# A two-helix minibinder against the ribonuclease P protein

The binder covered a surface of the Bacteroidota ribonuclease P protein component where a helix lies beside several strands and their adjoining loops. Nonpolar side chains make up the middle of this surface, with many lysines and arginines around them.

Target sequence: MWIEKTIPIKMNKVSTLNRLKGKELIDALFRKGTVRRSKHLLLKVLEAKESETVLYVGVSVPKRNFKRAVDRNKIKRQLRIALKNAEENIPFSGACMLIYTGRKHPLTSELVEGVKELFGQSNSVD

Starting binder, 64 residues: EDDDEFMRRFAELMKALVKDLVRELKQEAESGNLNEESVAEIVRDKAAEAEAAYDMMREAYRDQ

Predicted structure:
């Protein structure tokens, strides 16, 4: 006779990344989101309810810092790589916008460290 | 059609961002941290947010 076991599982929130789309979500993010800062990065965050499992992400590089589209697109690719490298550490769901505010071309490793720092800020206990 | 809706919604969003900017500057002043450098940083960061919002919303309206 099989006895069905329900093993207690400690549920951790793990969010899946998707591209930020949709007029309403974009409007809500920029209208109601909160800002986190690290060196050369801004993150605007709109947290969803705990039942949500997706983080919608956009990336941006200001034209005033990088006039050429080729440079902005390169940095945007680096930002997306950094987000993917930090994917397993995402502590929330909802929407966010990651903005590179530096004036020099970054190393991707610098962006990875910055993104991980931004994701960790909401976990501070003091 | 969509351009009119875009402009109306973007204008409302800009009003919200301006209110946020004013609030941030007031908080900085109350903390005793307001100076040319801190004002420039706050304004520069808000401008970057506004540019990101414009690009994202413009694309959302173009793709629809």

All structures, and all judgments of whether an edit strengthened, weakened or preserved binding, were computed rather than measured.

In the starting design, the binder's second helix laid Ala52, Ala53, Met56 and Met57 against a patch formed by target Leu20, Ile26, Phe30, Met97 and Ile99. Binder Glu24 and Asp45 formed salt bridges with target Arg37, and binder Glu49 formed one with target Lys44. Each variant was made by editing the best binder so far, called the baseline, and was compared with it.

## Along the target helix

The first variant combined leucine 13 to arginine, glutamate 24 to tyrosine, methionine 56 to proline and alanine 60 to tryptophan. Predicted binding after these edits was far weaker, and they were dropped. Originally, binder Leu13 rested on target Phe30 and Arg31, binder Glu24 paired with target Arg37, binder Met56 lay on the nonpolar patch, and binder Ala60 touched target Lys23. The variant could not be placed reliably on the target, so its contacts were unknown. Proline may have disrupted the second helix, but no edit could be blamed individually.

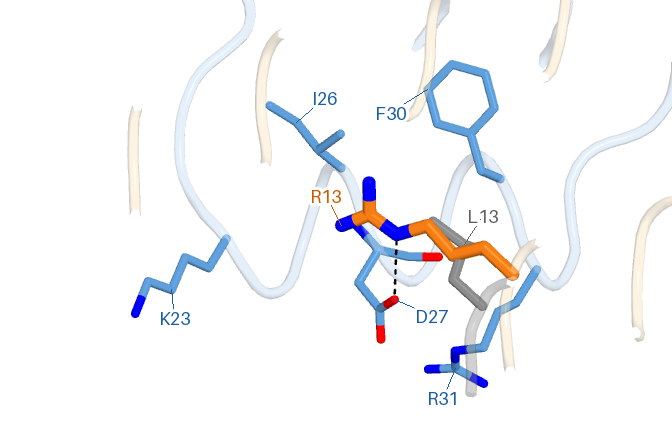
Leucine 13 to arginine, with the old side chain in gray, the new one in orange, and target Lys23, Ile26, Asp27, Phe30 and Arg31 in blue. In every panel, a dashed line is a polar contact in that particular model; the text counts only contacts that most of the models share.

After tyrosine 61 to leucine, predicted binding to the target was essentially unchanged. Both side chains lay against target Lys23, which suggested that this contact did not need an aromatic ring. Binder Met57 and Arg9 also came to touch that lysine, the latter bringing like charges together. The starting design remained the baseline.

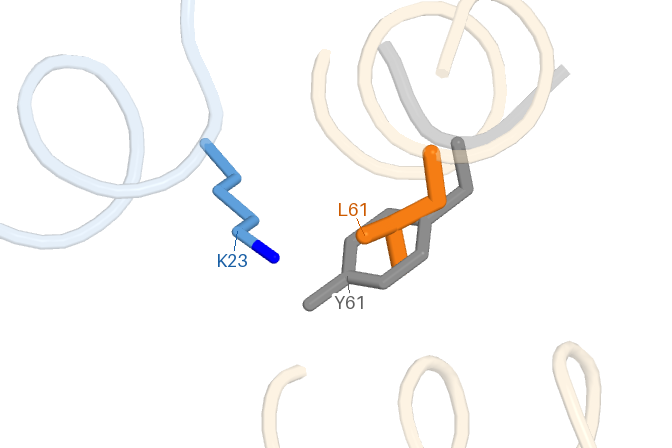
Tyrosine 61 to leucine, beside target Lys23.

Methionine 57 to leucine was predicted to be an improvement, and it entered the baseline. Leucine sat against target Ile26, just as methionine had. Elsewhere, binder Arg9 gained contact with target Asp27, and binder Arg44 moved against the like-charged target Arg64. These contacts did not clearly explain the gain, although the less flexible leucine may have lost less freedom on settling into place.

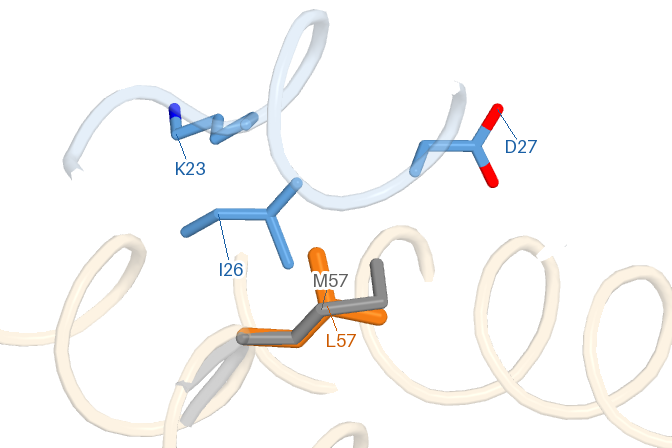
Methionine 57 to leucine, with target Lys23, Ile26 and Asp27.

## The Pro62 loop and the Lys23 edge of the target

According to the prediction, the glutamate 51 to glutamine variant bound the target about as well as the baseline. Glutamate had lain against target Pro62 and Lys63 and formed a hydrogen bond to the Lys63 backbone. Glutamine kept these contacts, and its amide also bonded to the backbone of target Val61. The negative charge therefore seemed dispensable, but the added bond brought no evident benefit, and glutamate stayed.

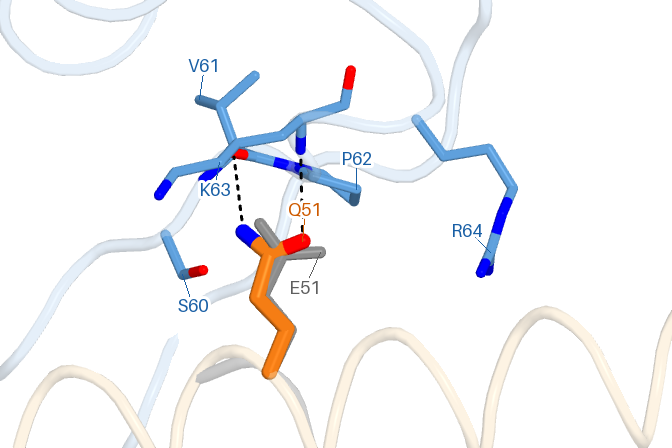
Glutamate 51 to glutamine, with the target segment from Ser60 to Arg64.

Tyrosine 61 to leucine was tried again, now alongside binder Leu57, and per the model it did not appreciably alter affinity. Leucine again met target Lys23, which also paired with binder Glu5 and came close to binder Arg9. Among the losses were the contacts of binder Leu57 with target Ile26 and of binder Ala60 with target Lys23. These shifts may have balanced out, and the edit was not kept.

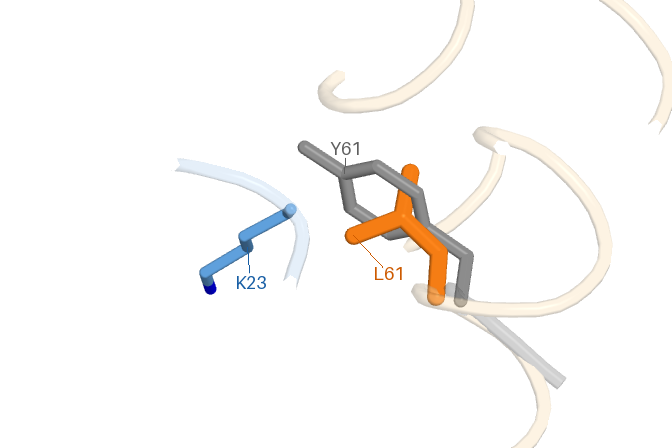
Tyrosine 61 to leucine in the Leu57 binder, beside target Lys23.

With alanine 48 to aspartate, binding was expected to stay level with the baseline. Alanine had only grazed target Pro62 and Ile99. Aspartate rested on that proline and formed a salt bridge with target Arg64, while binder Glu51 lost its packing against target Lys63. An exposed charge pair often gains little over the same charges surrounded by water, which may have applied here. Alanine was retained.

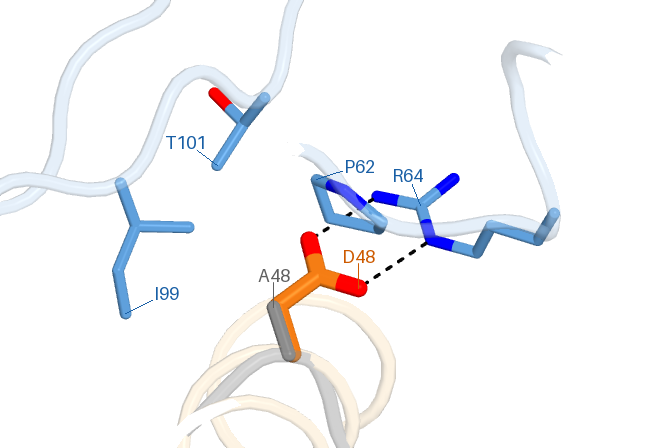
Alanine 48 to aspartate, with target Pro62, Arg64, Ile99 and Thr101.

## Around target Phe30 and Lys44

The next variant carried glutamate 49 to aspartate, glutamate 51 to methionine, alanine 52 to phenylalanine and alanine 60 to histidine. Computed binding after these edits was far weaker, so the baseline stood. Beforehand, binder Glu49 reached target Leu42 and Lys44, binder Glu51 held the Pro62 loop, and binder Ala60 touched target Lys23. Binder Ala52 fitted against target Phe30, Met97 and Ile99. No trustworthy arrangement of the new complex emerged. A phenyl ring in place of that close-fitting methyl group could have forced the proteins apart, though the other edits may have contributed.

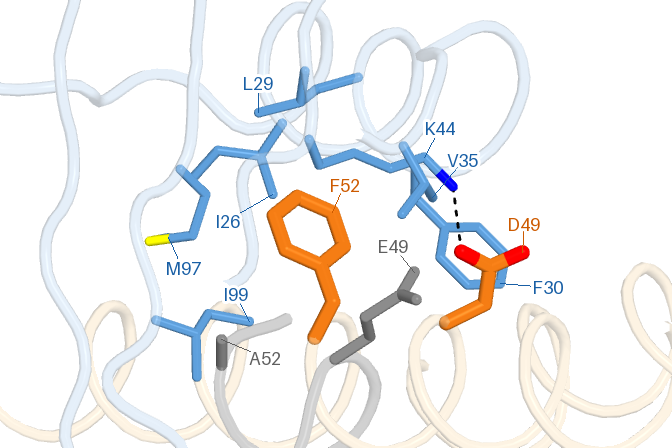
Alanine 52 to phenylalanine and glutamate 49 to aspartate, with target residues including Phe30, Lys44, Met97 and Ile99.

After aspartate 20 to glutamine, modelled binding to the target improved. Aspartate, on the binder's first helix, had formed a salt bridge with target Lys44. The longer glutamine kept a hydrogen bond to that lysine and also bonded to the backbone of target Phe30 and Arg31. An amide can donate hydrogen bonds to the free carbonyls at the end of a helix, which a carboxylate cannot, and this plausibly explained the gain. The edit was carried forward.

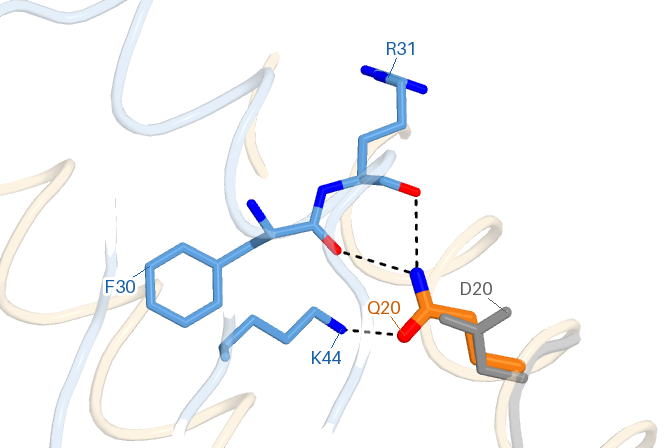
Aspartate 20 to glutamine, with target Phe30, Arg31 and Lys44.

Together, glutamine 20 to leucine, glutamate 51 to aspartate, alanine 53 to valine and alanine 60 to lysine were predicted to be a large setback. Leucine could not make the glutamine's hydrogen bonds and only brushed target Phe30 and Arg31. The shorter aspartate gave up target Pro62 and Lys63 for a salt bridge with target Arg64. Valine still touched target Phe30, though binder Leu13 no longer did, and the new lysine met target Lys21 instead of Lys23. Lost backbone bonds and added bulk at binder position 53 were both plausible causes. None of the edits was kept.

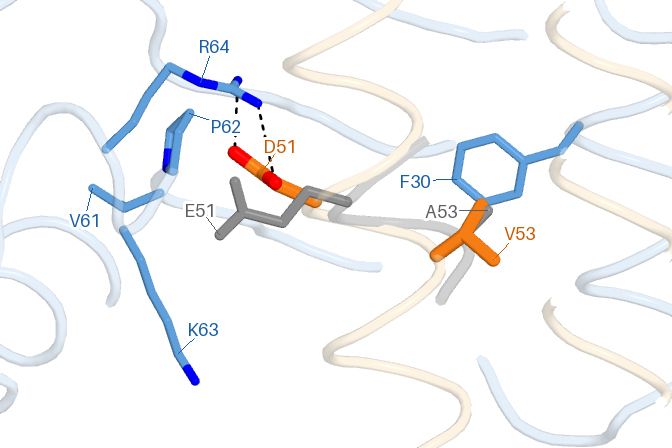
Glutamate 51 to aspartate and alanine 53 to valine, with target Phe30 and Val61 through Arg64.

## The target's Leu20 and Met97 patch and its borders

The glutamate 59 to tryptophan variant was predicted to bind much as the baseline did. Glutamate had formed a salt bridge with target Arg19, whereas tryptophan merely skimmed target Arg19 and Lys21. Binder Arg9 also lost a hydrogen bond to the backbone of target Lys23. The salt bridge apparently mattered little, and the large ring found no snug site. The baseline was unchanged.

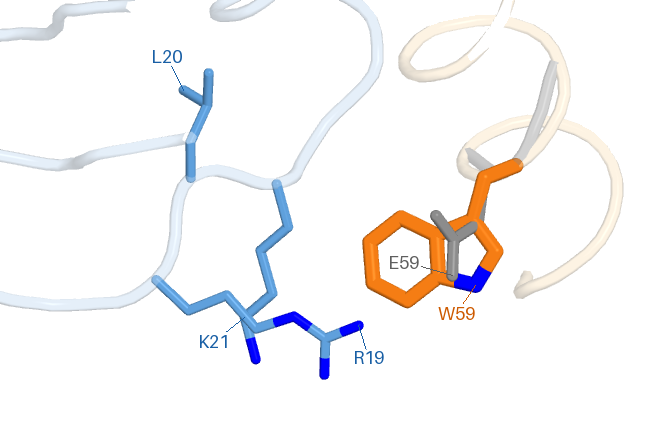
Glutamate 59 to tryptophan, with target Arg19, Leu20 and Lys21.

Another variant joined aspartate 3 to glutamate, glutamine 20 to aspartate, methionine 56 to asparagine and leucine 57 to methionine. Per the model, it lowered affinity for the target, and it was discarded. Binder position 3 had no lasting contact in either form. Binder Asp20 returned to its salt bridge with target Lys44 without the backbone bonds, and binder Met57 lay on target Ile26 and Asp27. The short, polar asparagine still touched target Ile26 and Met97 but no longer reached target Leu20. Undoing both earlier gains could have accounted for the decline, so the asparagine's own effect remained unknown.

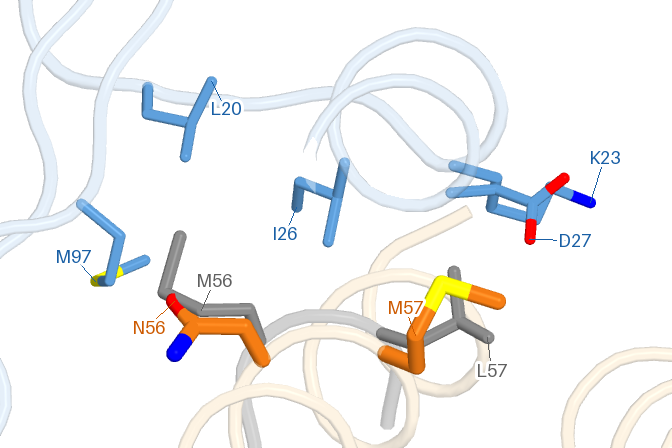
Methionine 56 to asparagine and leucine 57 to methionine, with target Leu20, Lys23, Ile26, Asp27 and Met97.

With aspartate 55 to glutamate, binding was expected to remain near that of the baseline. Aspartate had paired with target Lys63, while the longer glutamate made only glancing contact with target Ser60, Lys63 and Lys76. This salt bridge on the border of the site also seemed to contribute little. Aspartate was retained.

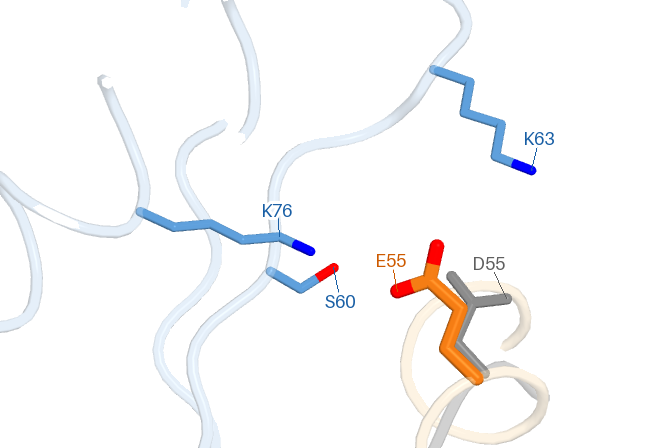
Aspartate 55 to glutamate, with target Ser60, Lys63 and Lys76.

Leucine 13 to isoleucine, glutamate 36 to proline, arginine 44 to aspartate and methionine 56 to tyrosine came next, in a single variant. Predicted binding after these edits was stronger, and all were carried forward. Tyrosine preserved the methionine's packing against target Leu20, Ile26 and Met97, extended it to target Gly58, and formed a hydrogen bond to the backbone of target Val59. Glycine has no side chain, so it may have left room for the ring to approach the strand.

Binder Arg44 had sat near the like charges of target Arg64 and Arg103, whereas aspartate formed a salt bridge with that Arg64. Isoleucine kept the leucine's contact with target Arg31 but touched target Asp27 in place of Phe30, and binder Arg9 gained a salt bridge with that Asp27. Binder position 36 had no steady contact before or after. The tyrosine's fit and the relief of repulsion were both reasonable explanations, but neither was tested alone.

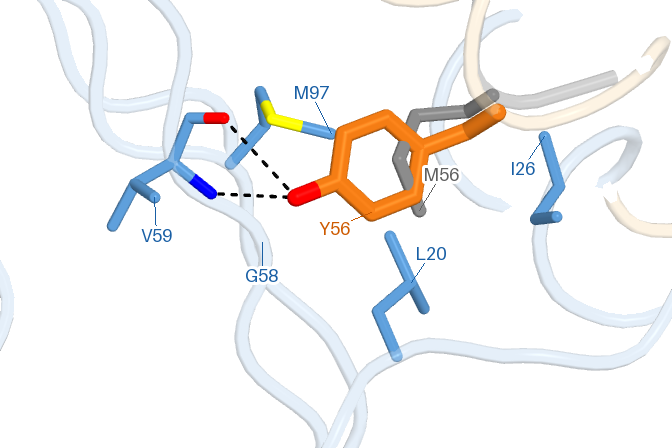
Methionine 56 to tyrosine, with target Leu20, Ile26, Gly58, Val59 and Met97.

## The binder's periphery and its face toward target Phe30

After methionine 7 to glutamine, computed binding to the target was about the same. Neither side chain, early in the binder's first helix, made lasting contact with the target, which fitted the outcome. A salt bridge between binder Glu59 and target Arg19 reappeared without evident benefit. The edit was not adopted.

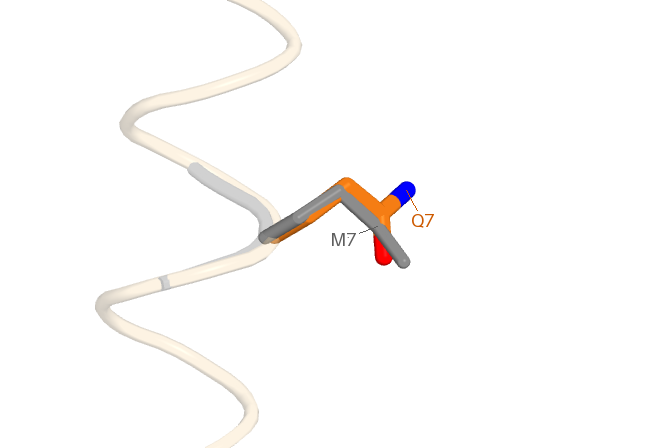
Methionine 7 to glutamine, with no target residue near enough to be drawn.

Glutamate 5 to lysine was predicted to be a wash and was set aside. Glutamate had only grazed target Lys23, and lysine had no regular partner. The position was probably too loosely engaged for even a reversal of charge to matter.

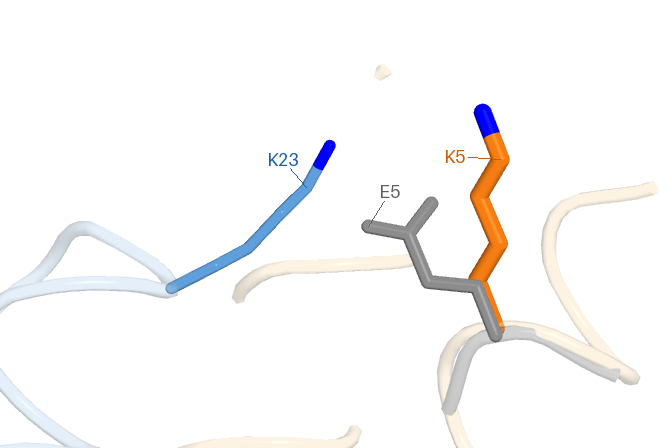
Glutamate 5 to lysine, with target Lys23.

According to the prediction, the alanine 53 to phenylalanine variant bound the target far worse than the baseline. Alanine had rested directly on target Phe30. The new ring touched that residue along with target Ile26, Leu29, Lys44 and Met97. The binder's first helix changed its contacts too: its Ile13 and Leu17 met target Phe30, but Ile13 left target Arg31, and its Arg9 lost target Lys23 and Asp27. The ring's wider contact probably reflected crowding that disturbed the fit of the helices. Alanine stayed.

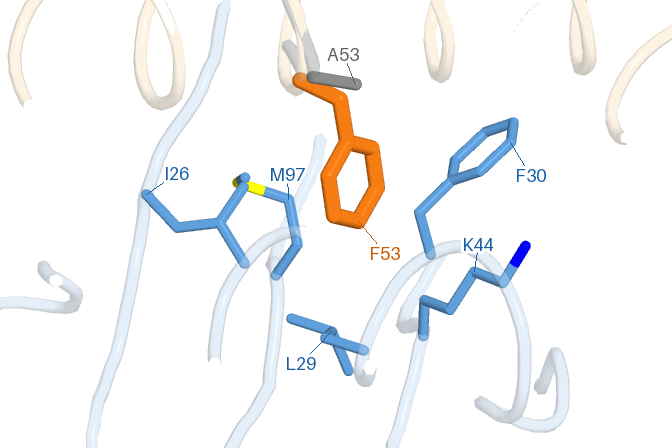
Alanine 53 to phenylalanine, with target Ile26, Leu29, Phe30, Lys44 and Met97.

Per the model, valine 39 to alanine left affinity for the target about where it was. This position in the binder's second helix had no stable target contact with either residue, so trimming it presumably removed nothing from the interface. The baseline kept valine.

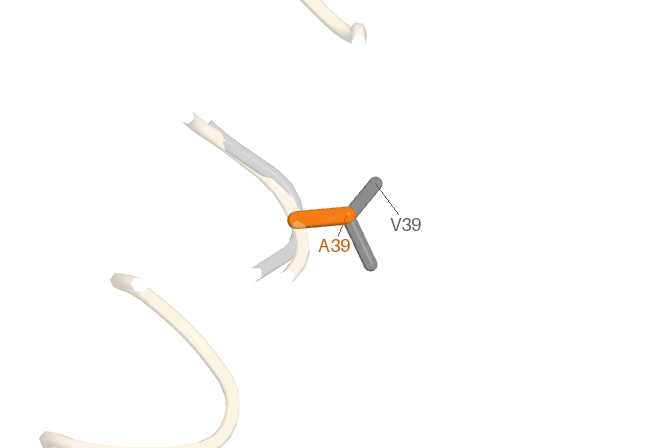
Valine 39 to alanine, with no target residue close enough to show.

With asparagine 35 to threonine, binding was expected to match the baseline. The residue lay in the loop between the binder's helices, and neither form engaged the target consistently. The loop seemed to accept either small polar residue, and asparagine remained.

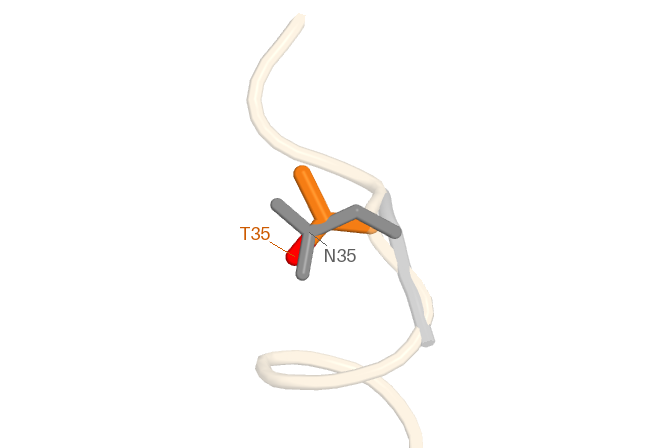
Asparagine 35 to threonine, with no target residue within drawing distance.

Modelled binding after isoleucine 13 to methionine was about the same. Methionine kept the contacts with target Asp27 and Arg31 and also reached target Phe30, while binder Arg9 stopped touching target Lys23. The site appeared to tolerate different nonpolar shapes, and isoleucine was retained.

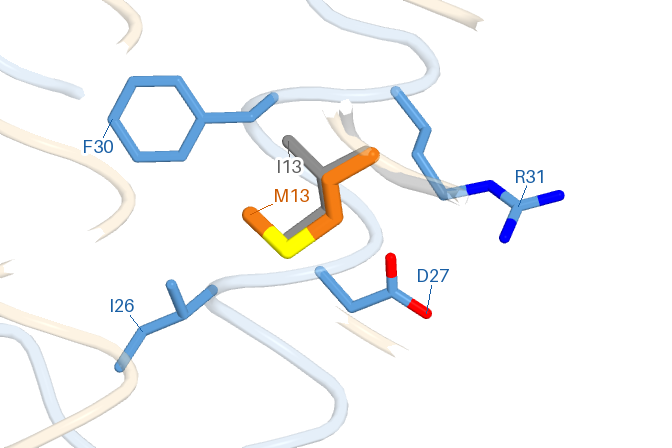
Isoleucine 13 to methionine, with target Ile26, Asp27, Phe30 and Arg31.

## The whole interface

The best design overall had this sequence: EDDDEFMRRFAEIMKALVKQLVRELKQEAESGNLNPESVAEIVDDKAAEAEAAYDYLREAYRDQ

It carried leucine 13 to isoleucine, aspartate 20 to glutamine, glutamate 36 to proline, arginine 44 to aspartate, methionine 56 to tyrosine and methionine 57 to leucine. It was predicted to bind far better than the starting design, and its interface was modelled with confidence.

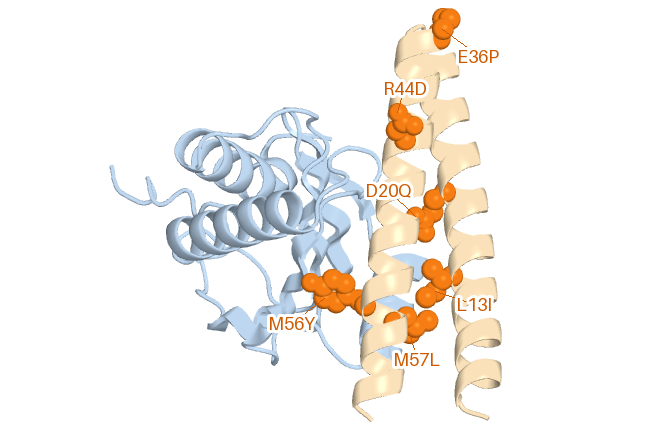
The final complex, with the target in pale blue, the binder in pale orange and the side chains that differ from the start as orange spheres.

The predictions favored a binder with small residues facing target Phe30 and larger ones beside them. Binder Ala52 and Ala53 allowed a close approach, while binder Tyr56 and Leu57 covered the patch around target Ile26. On the first helix, they favored glutamine at position 20, within reach of the target backbone, and accepted either isoleucine or methionine at position 13. Only binder Gln20 and Leu57 improved predicted binding as single edits. The other retained edits were supported as a group.

Around this center, the favored design set binder Glu24 and Asp45 against target Arg37, binder Glu49 against target Lys44, and binder Asp44 against target Arg64. Either glutamate or glutamine at binder position 51 reached the backbone of the target's Pro62 loop. Adding or removing salt bridges at binder positions 48, 55 and 59 made little predicted difference, as did single edits away from the interface.

The predictions argued most clearly against a bulky ring at binder position 53. Less directly, because the edits came in combination, they argued against bulk at position 52, proline or a short polar residue at position 56, and side chains at positions 20 and 51 that gave up hydrogen bonds to the target backbone.